How does a small protein hold on to a surface made of exposed strands and flexible loops? A strand edge offers backbone hydrogen bonds to any partner that lines up with it, while the neighbouring side chains call for a match in shape and charge. Here a 78-residue minibinder faces that problem on D-aminoacyl-tRNA deacylase from Basidiomycota. All structures and binding effects described here are computed, and none was measured.

Target sequence: MRAVIQRVSSASVTVDNQVVSSISRGLMVLVGIGTDDTLNDVEVLSKKILSLRVFDAGGSMWKASVKDIDGDLLCVSQFTLLANTTKGNKPDFHRGMSTDPGREMYANFLEKLRQSYKPDKIKDGVFGAMMSVSLTNEGPVTFTLDSRKFEYVDQSPGGSGSGTNTPKGKNKNNLKSGTSTPKVVAEGGKQESVVAVEEGDGLLG

Starting binder: GGSQYPAIMKILEMLSPNVVVDAEGKIEVVAVFRPRPESGASDAEIKRAARAWAREAREILRDQFDSDDIPIEVILNR

Modelled complex:
Amino acid sequence: MRAVIQRVSSASVTVDNQVVSSISRGLMVLVGIGTDDTLNDVEVLSKKILSLRVFDAGGSMWKASVKDIDGDLLCVSQFTLLANTTKGNKPDFHRGMSTDPGREMYANFLEKLRQSYKPDKIKDGVFGAMMSVSLTNEGPVTFTLDSRKFEYVDQSPGGSGSGTNTPKGKNKNNLKSGTSTPKVVAEGGKQESVVAVEEGDGLLG
Amino acid sequence: GGSQYPAIMKILEMLSPNVVVDAEGKIEVVAVFRPRPESGASDAEIKRAARAWAREAREILRDQFDSDDIPIEVILNR
Repeated sequence: MRAVIQRVSSASVTVDNQVVSSISRGLMVLVGIGTDDTLNDVEVLSKKILSLRVFDAGGSMWKASVKDIDGDLLCVSQFTLLANTTKGNKPDFHRGMSTDPGREMYANFLEKLRQSYKPDKIKDGVFGAMMSVSLTNEGPVTFTLDSRKFEYVDQSPGGSGSGTNTPKGKNKNNLKSGTSTPKVVAEGGKQESVVAVEEGDGLLG
Repeated sequence: GGSQYPAIMKILEMLSPNVVVDAEGKIEVVAVFRPRPESGASDAEIKRAARAWAREAREILRDQFDSDDIPIEVILNR
């Protein structure tokens, strides 16, 4: 399960020229549900979203969570957010999560957010509808979170994972399709990289 | 010392910080800033502000995600 999270001063969802949901300051949350997602993915991702310190406080960057600011969440399901890349070995078995299991898993995700925070602070769109999303970024600031850290924990020594013969080595394509962040290309400007990937952490004061 | 973030934001306009947390809990950051012409900051001050932002972002993300290695690229769009 993956989320793209945007810090907003406002957001709304429109279906058939009608505003069906709106929020003020908070998070816009686009959720991609994989065919192999479980309630554990719901729990991991919902906790990460609610604890994410992305709001500025007291002149400090990224100090407060959405809960700390008493902010809203506007959630929408986005099936294109997860490319299902099960190596294409079975031509007829691979389907996107536009079915009743996907709707149920998304409902479980919203319910977990409501239980863990406040029900009236969690807004949604219309599952499977053609939605128009409008937002005003506070920043902008974007985070992409993935529940696959939960799958990594499930492989821990002494775990209850009985599938020792589980095939692996197929997820590389998911990482590539998930790591294809659109490079932000500033238009009409002179670009200069000032901090490279390898700037050392050992700078002495 | 306190955060340098308020002073950095007087020099730099934030255009697009993107943070990706991968399946292994590794973090990648690409952030684009525009120098504020009204700041009167020198080229050296602008570059120092960009490096200070990256240092603070790395500290915050390391603390929040318990990550040891956080590659950060800061791009100045002039």

Each round makes a swap in the running best, which at first is the starting binder.

## Round 1: V21P

What does V21P do in the binder's first strand?

Prediction: It is expected to reduce affinity greatly, and the starting binder stays the running best. V21 hydrogen-bonds through its backbone to target T144 and rests against L145. The variant cannot be placed reliably on the target, so its contacts are unknown. Proline lacks an amide hydrogen and restricts the backbone, which probably spoils the strand pairing.

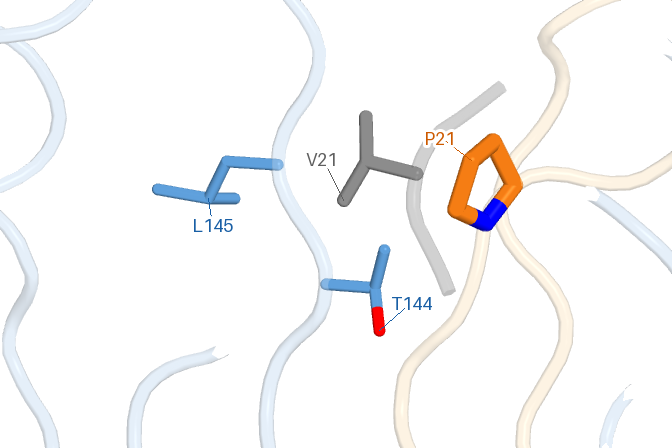
V21P overlaid on the earlier pose beside T144 and L145, with the old side chain gray, the new one orange and target residues blue. The close-ups each come from a single predicted structure, whose polar contacts are dashed; the description keeps to bonds found in a majority of the models.

## Round 2: N77D

How does N77D, which adds a negative charge to the third strand, fare?

Prediction: The swap is expected to enhance affinity and joins the running best. N77 only grazes target A186, E187 and G189 through Q191, whereas D77 settles against A186. Elsewhere, binder P71 leaves target V197. The acid might suit the nearby target K190, but no salt bridge appears, so the cause is uncertain.

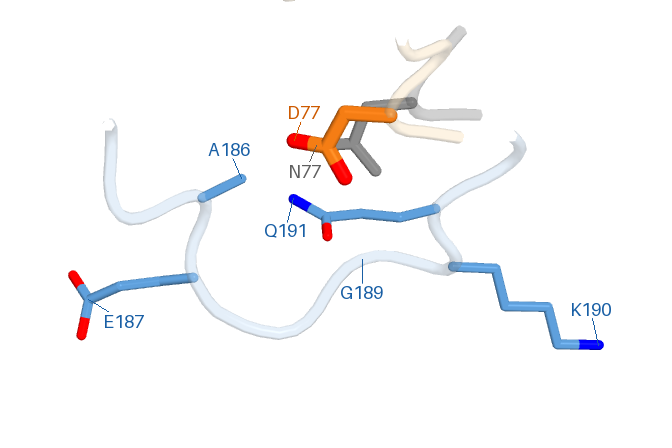
N77D with target A186, E187, G189, K190 and Q191.

## Round 3: D22E

Does it matter if D22E lengthens an acidic side chain in the first strand?

Prediction: Yes, it is expected to reduce affinity, and D22 stays. Both acids lie against target F150. Binder Q64 gains contact with target L52, while binder M14 loses target G139. The extra methylene may add flexibility without adding a partner, though the contacts offer no clear explanation.

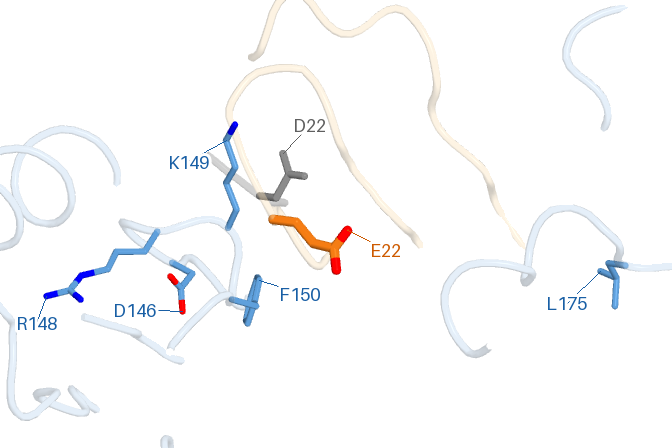
D22E with target D146, R148, K149, F150 and L175.

## Round 4: P17A

What follows when P17A trades a ring for a methyl group in the first strand?

Prediction: Enhanced affinity is expected, and the running best now carries N77D+P17A. P17 touches target W62, P140 and V141 and has a backbone hydrogen bond to T142. A17 gives up that packing, keeps the bond to T142 and forms another to the backbone of P140. Binder M14 loses target G139. Alanine supplies the amide hydrogen that proline lacks, and extending the strand pairing seems to outweigh the lost packing.

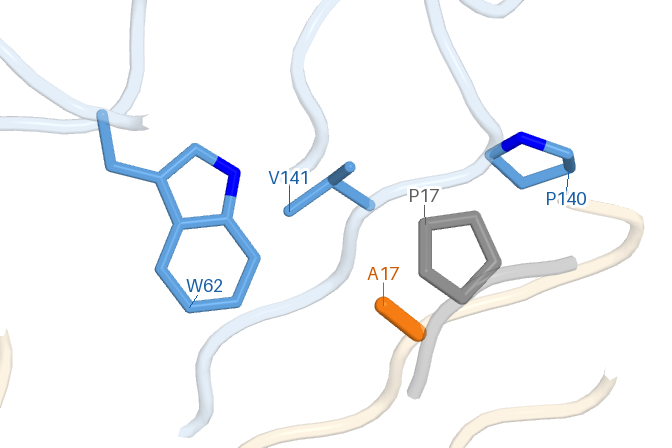
P17A with target W62, P140 and V141.

## Round 5: A7E

What does the first helix make of the charge that A7E brings?

Prediction: Affinity is expected to stay about the same, and the swap is not kept. Neither residue holds a lasting contact with the target, so the charge presumably meets solvent. Binder A54 picks up target A196 without an evident benefit.

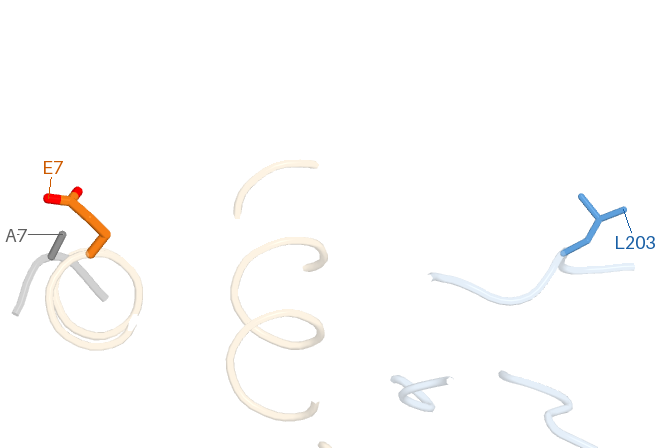
A7E with target L203.

## Round 6: R51F

In the second helix, how does the aromatic ring of R51F compare with arginine?

Prediction: The two are expected to give similar affinity, so R51 remains. Arginine skims target V194 and V195, while phenylalanine lies against V194 and A196. Meanwhile binder S3 loses target S60, and binder D77 loses target Q191. A ring suits these nonpolar neighbours, but any gain may be offset by those losses.

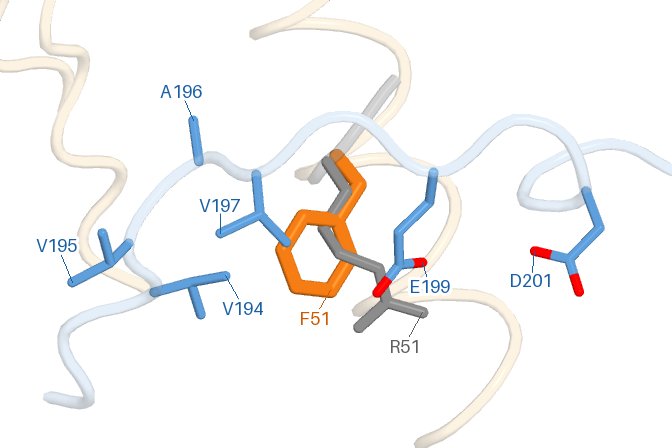
R51F with target V194 through V197, E199 and D201.

## Round 7: K47H

What happens when K47H puts a shorter, mostly neutral side chain on the second helix?

Prediction: No appreciable change in affinity is expected, and K47 stays. Its salt bridge to target E192 gives way to a hydrogen bond from histidine, which also leans on E192 and V194. Binder D43 no longer sits close to the like charge of E192, and binder S3 loses target S60. The new interactions and eased repulsion may compensate for the salt bridge.

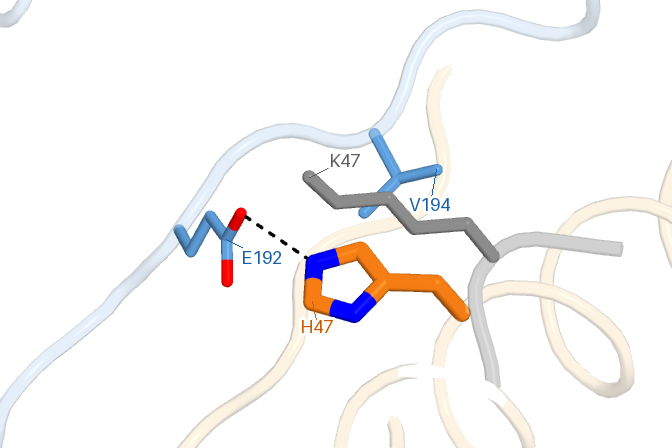
K47H with target E192 and V194.

## Round 8: E45A

Does removing a charge from the second helix with E45A change anything?

Prediction: Affinity is expected to hold level, and the running best is unchanged. Neither glutamate nor alanine engages the target consistently, which probably explains the indifference. Binder S3 again parts from target S60.

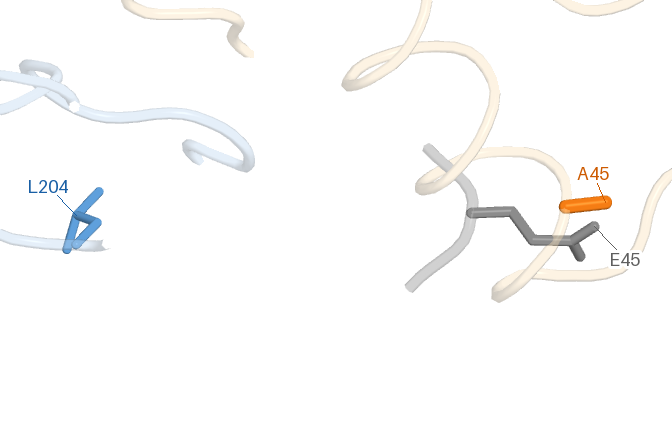
E45A with target L204.

## Round 9: Y5F

Y5F removes a hydroxyl from the first helix; what is the effect?

Prediction: The swap is expected to leave affinity much as it is and is set aside. Y5 hydrogen-bonds to target D56, and its ring rests on D56 and M61. F5 keeps the ring contacts without the bond. An exposed hydrogen bond competes with water, so this one may be worth little.

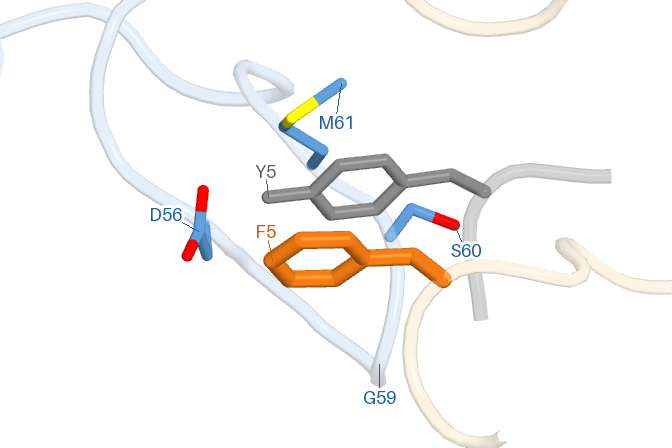
Y5F with target D56, G59, S60 and M61.

## Round 10: L15E

How does the first strand respond when L15E replaces a hydrocarbon with an acid?

Prediction: Little difference in affinity is expected, so L15 is retained. Either residue only brushes target P140. The binder shifts its position, and its E24 forms a salt bridge with target K149. Position 15 appears too peripheral for its chemistry to count for much.

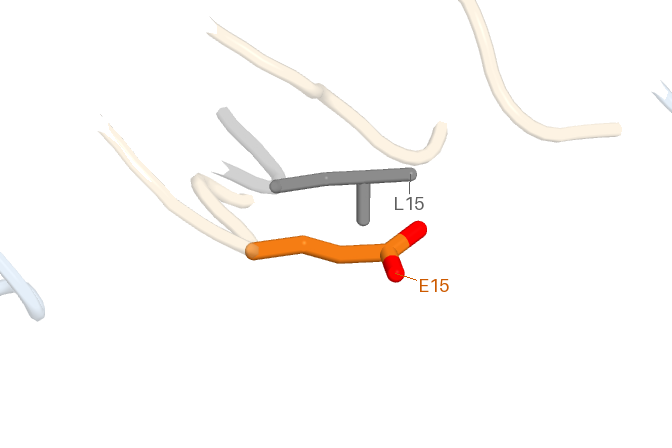
L15E, with no target residue near enough to be drawn.

## Round 11: P71V

What comes of P71V, a branched side chain in place of a ring in the third strand?

Prediction: This swap is expected to enhance affinity, making N77D+P17A+P71V the running best. P71 has no persistent target contact at this stage, and V71 only just reaches target V197 and E198. Elsewhere, binder N18 comes to rest on target P182. Such light contact explains little, and freeing the strand from proline's constraint may matter more.

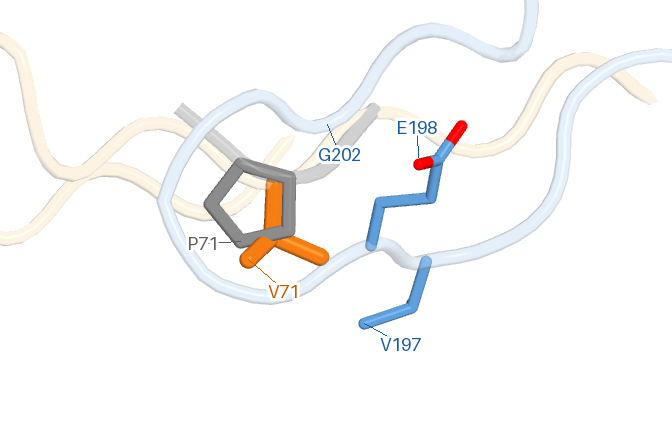
P71V with target V197, E198 and G202, the old binder overlaid on the new pose.

## Round 12: I75R

Where does I75R, a long cation in the third strand, leave the design?

Prediction: Expected affinity is about where it was, and I75 stays. Isoleucine sits against target Q191, whereas arginine passes lightly along Q191 through V194. It forms no salt bridge with E192, a reminder that opposite charges can be neighbours without pairing.

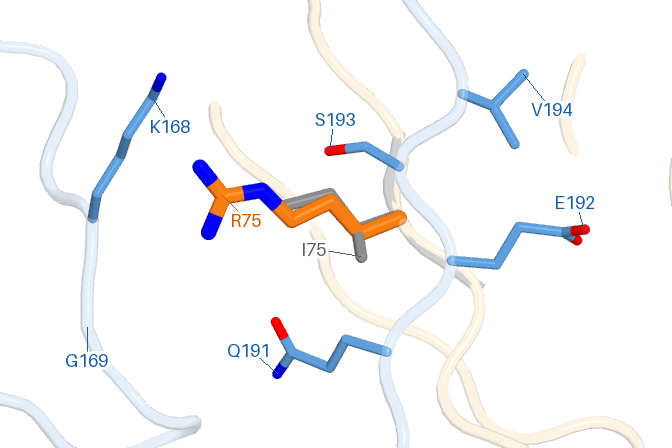
I75R with target K168, G169 and Q191 through V194, the old binder overlaid on the new pose.

## Round 13: V19F

What does a larger hydrophobic side chain, V19F, do in the first strand?

Prediction: A large reduction in affinity is expected, and the swap is dropped. V19 nestles against target W62 and F143 while its backbone pairs with T142 and T144. F19 keeps all of this and reaches V141 too. However, binder N18, K47 and A54 lose target P182, V194 and V195, respectively. The ring may be too bulky for the space, straining the fit despite its added contact.

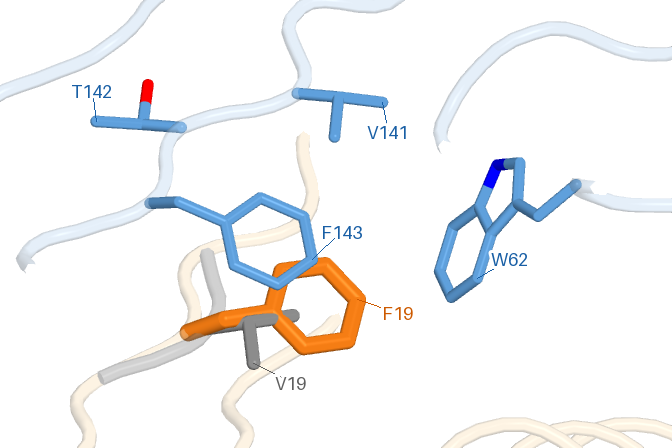
V19F with target W62, V141, T142 and F143, the old binder overlaid on the new pose.

## Round 14: V19S

And what of a small polar side chain at the same position, V19S?

Prediction: It too is expected to reduce affinity sharply, so V19 remains. Serine preserves the backbone bonds to target T142 and T144 and still touches F143, but loses W62. Binder A54 also loses target V195. Taken with phenylalanine, this suggests that the site needs a nonpolar group of about valine's size, whose branching also favors a strand.

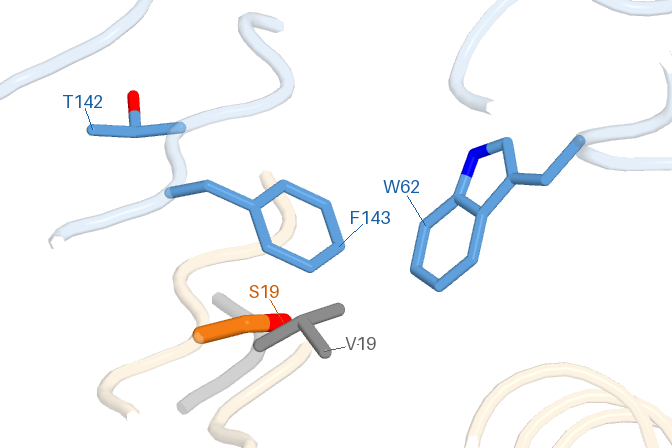
V19S with target W62, T142 and F143.

## Round 15: V71D

How does an acid fare in the third strand with V71D?

Prediction: Affinity is expected to be roughly unchanged, and V71 is kept. Aspartate gives up the faint contact with target V197 and E198, and the binder shifts. Since it does about as well as valine, the gain in round 11 plausibly comes from removing proline. Binder N18, K47 and A54 lose the same contacts as in round 13, so those losses alone are unlikely to explain the V19F result.

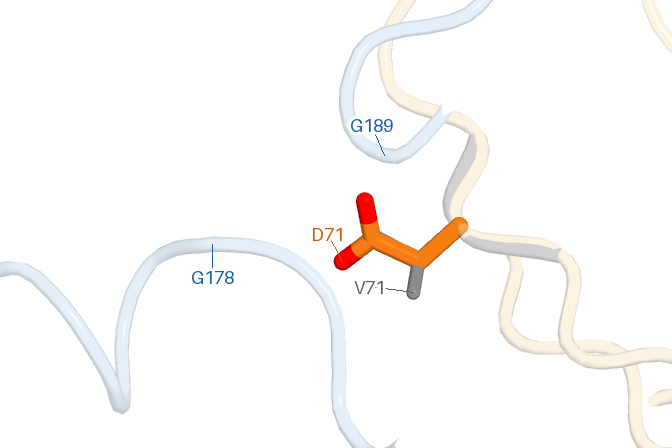
V71D with target G178 and G189, the old binder overlaid on the new pose.

## Round 16: L61F

What happens when L61F exchanges an aliphatic side chain for an aromatic one in the second helix?

Prediction: The swap is expected to reduce affinity, and L61 stays. Both residues press against target W62 and F143, the pair that binder V19 also meets. With phenylalanine, binder P6, N18 and V74 lose target G59, P182 and V195, respectively. The rigid ring finds no new partner and probably fits this shared space less well.

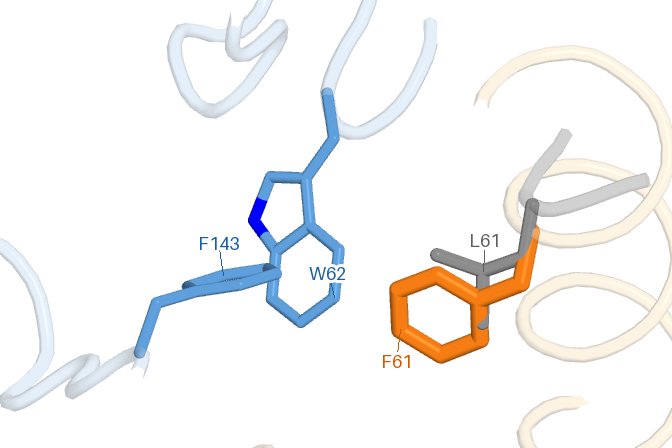
L61F with target W62 and F143.

## Round 17: Y5W

How does the first helix take the larger ring system of Y5W?

Prediction: Comparable affinity is expected, so Y5 is retained. Tryptophan still hydrogen-bonds to target D56 and lies against M61, though its packing against D56 goes, as does binder K47's against target V194. All the aromatics tried here reach M61, which may be why they are interchangeable.

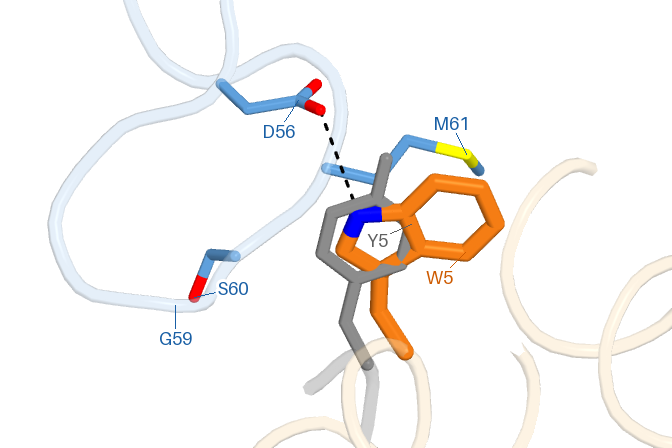
Y5W with target D56, G59, S60 and M61.

## What the target asks of a binder

The best design overall carries P17A+P71V+N77D. It is expected to have much greater affinity than the starting binder, and its interface is modelled with confidence.

Final binder: GGSQYPAIMKILEMLSANVVVDAEGKIEVVAVFRPRPESGASDAEIKRAARAWAREAREILRDQFDSDDIVIEVILDR

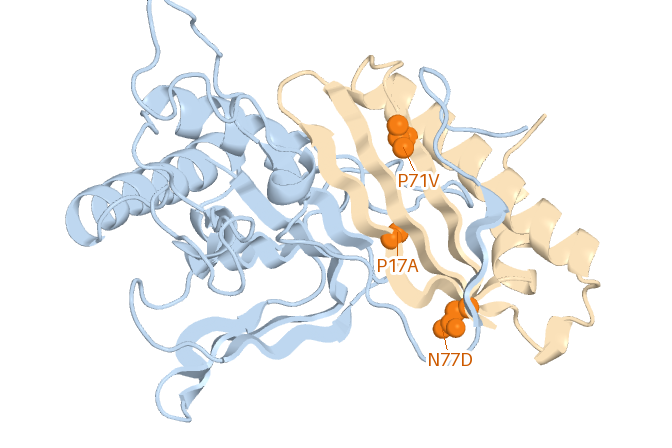
The final complex, with the target pale blue, the binder pale orange and the side chains changed by P17A+P71V+N77D as orange spheres.

The predictions favor backbone pairing along two stretches of the target. Binder A17, V19 and V21 bond to target P140, T142 and T144, while binder V74, L76 and R78 pair with the segment from target K190 to V195. Proline is disfavored at binder positions 17 and 21, and also at 71, where valine and aspartate serve about equally.

They also favor closely fitted aliphatic side chains against target W62 and F143. Valine is preferred at binder position 19 and leucine at 61, with phenylalanine to be avoided at both and serine at 19. Binder W53, I60 and F65 extend this hydrophobic contact across target M61, W62, F143 and L145, although no round tests them.

Around the edges, the predictions prefer aspartate to glutamate at binder position 22 and to asparagine at 77, and accept any of the aromatics tried at 5. Binder K47 and R78 form salt bridges with target E192, though histidine can stand in at 47. The swaps tried at binder positions 7, 15, 45, 51 and 75 make little predicted difference, leaving more freedom there than around W62 and F143.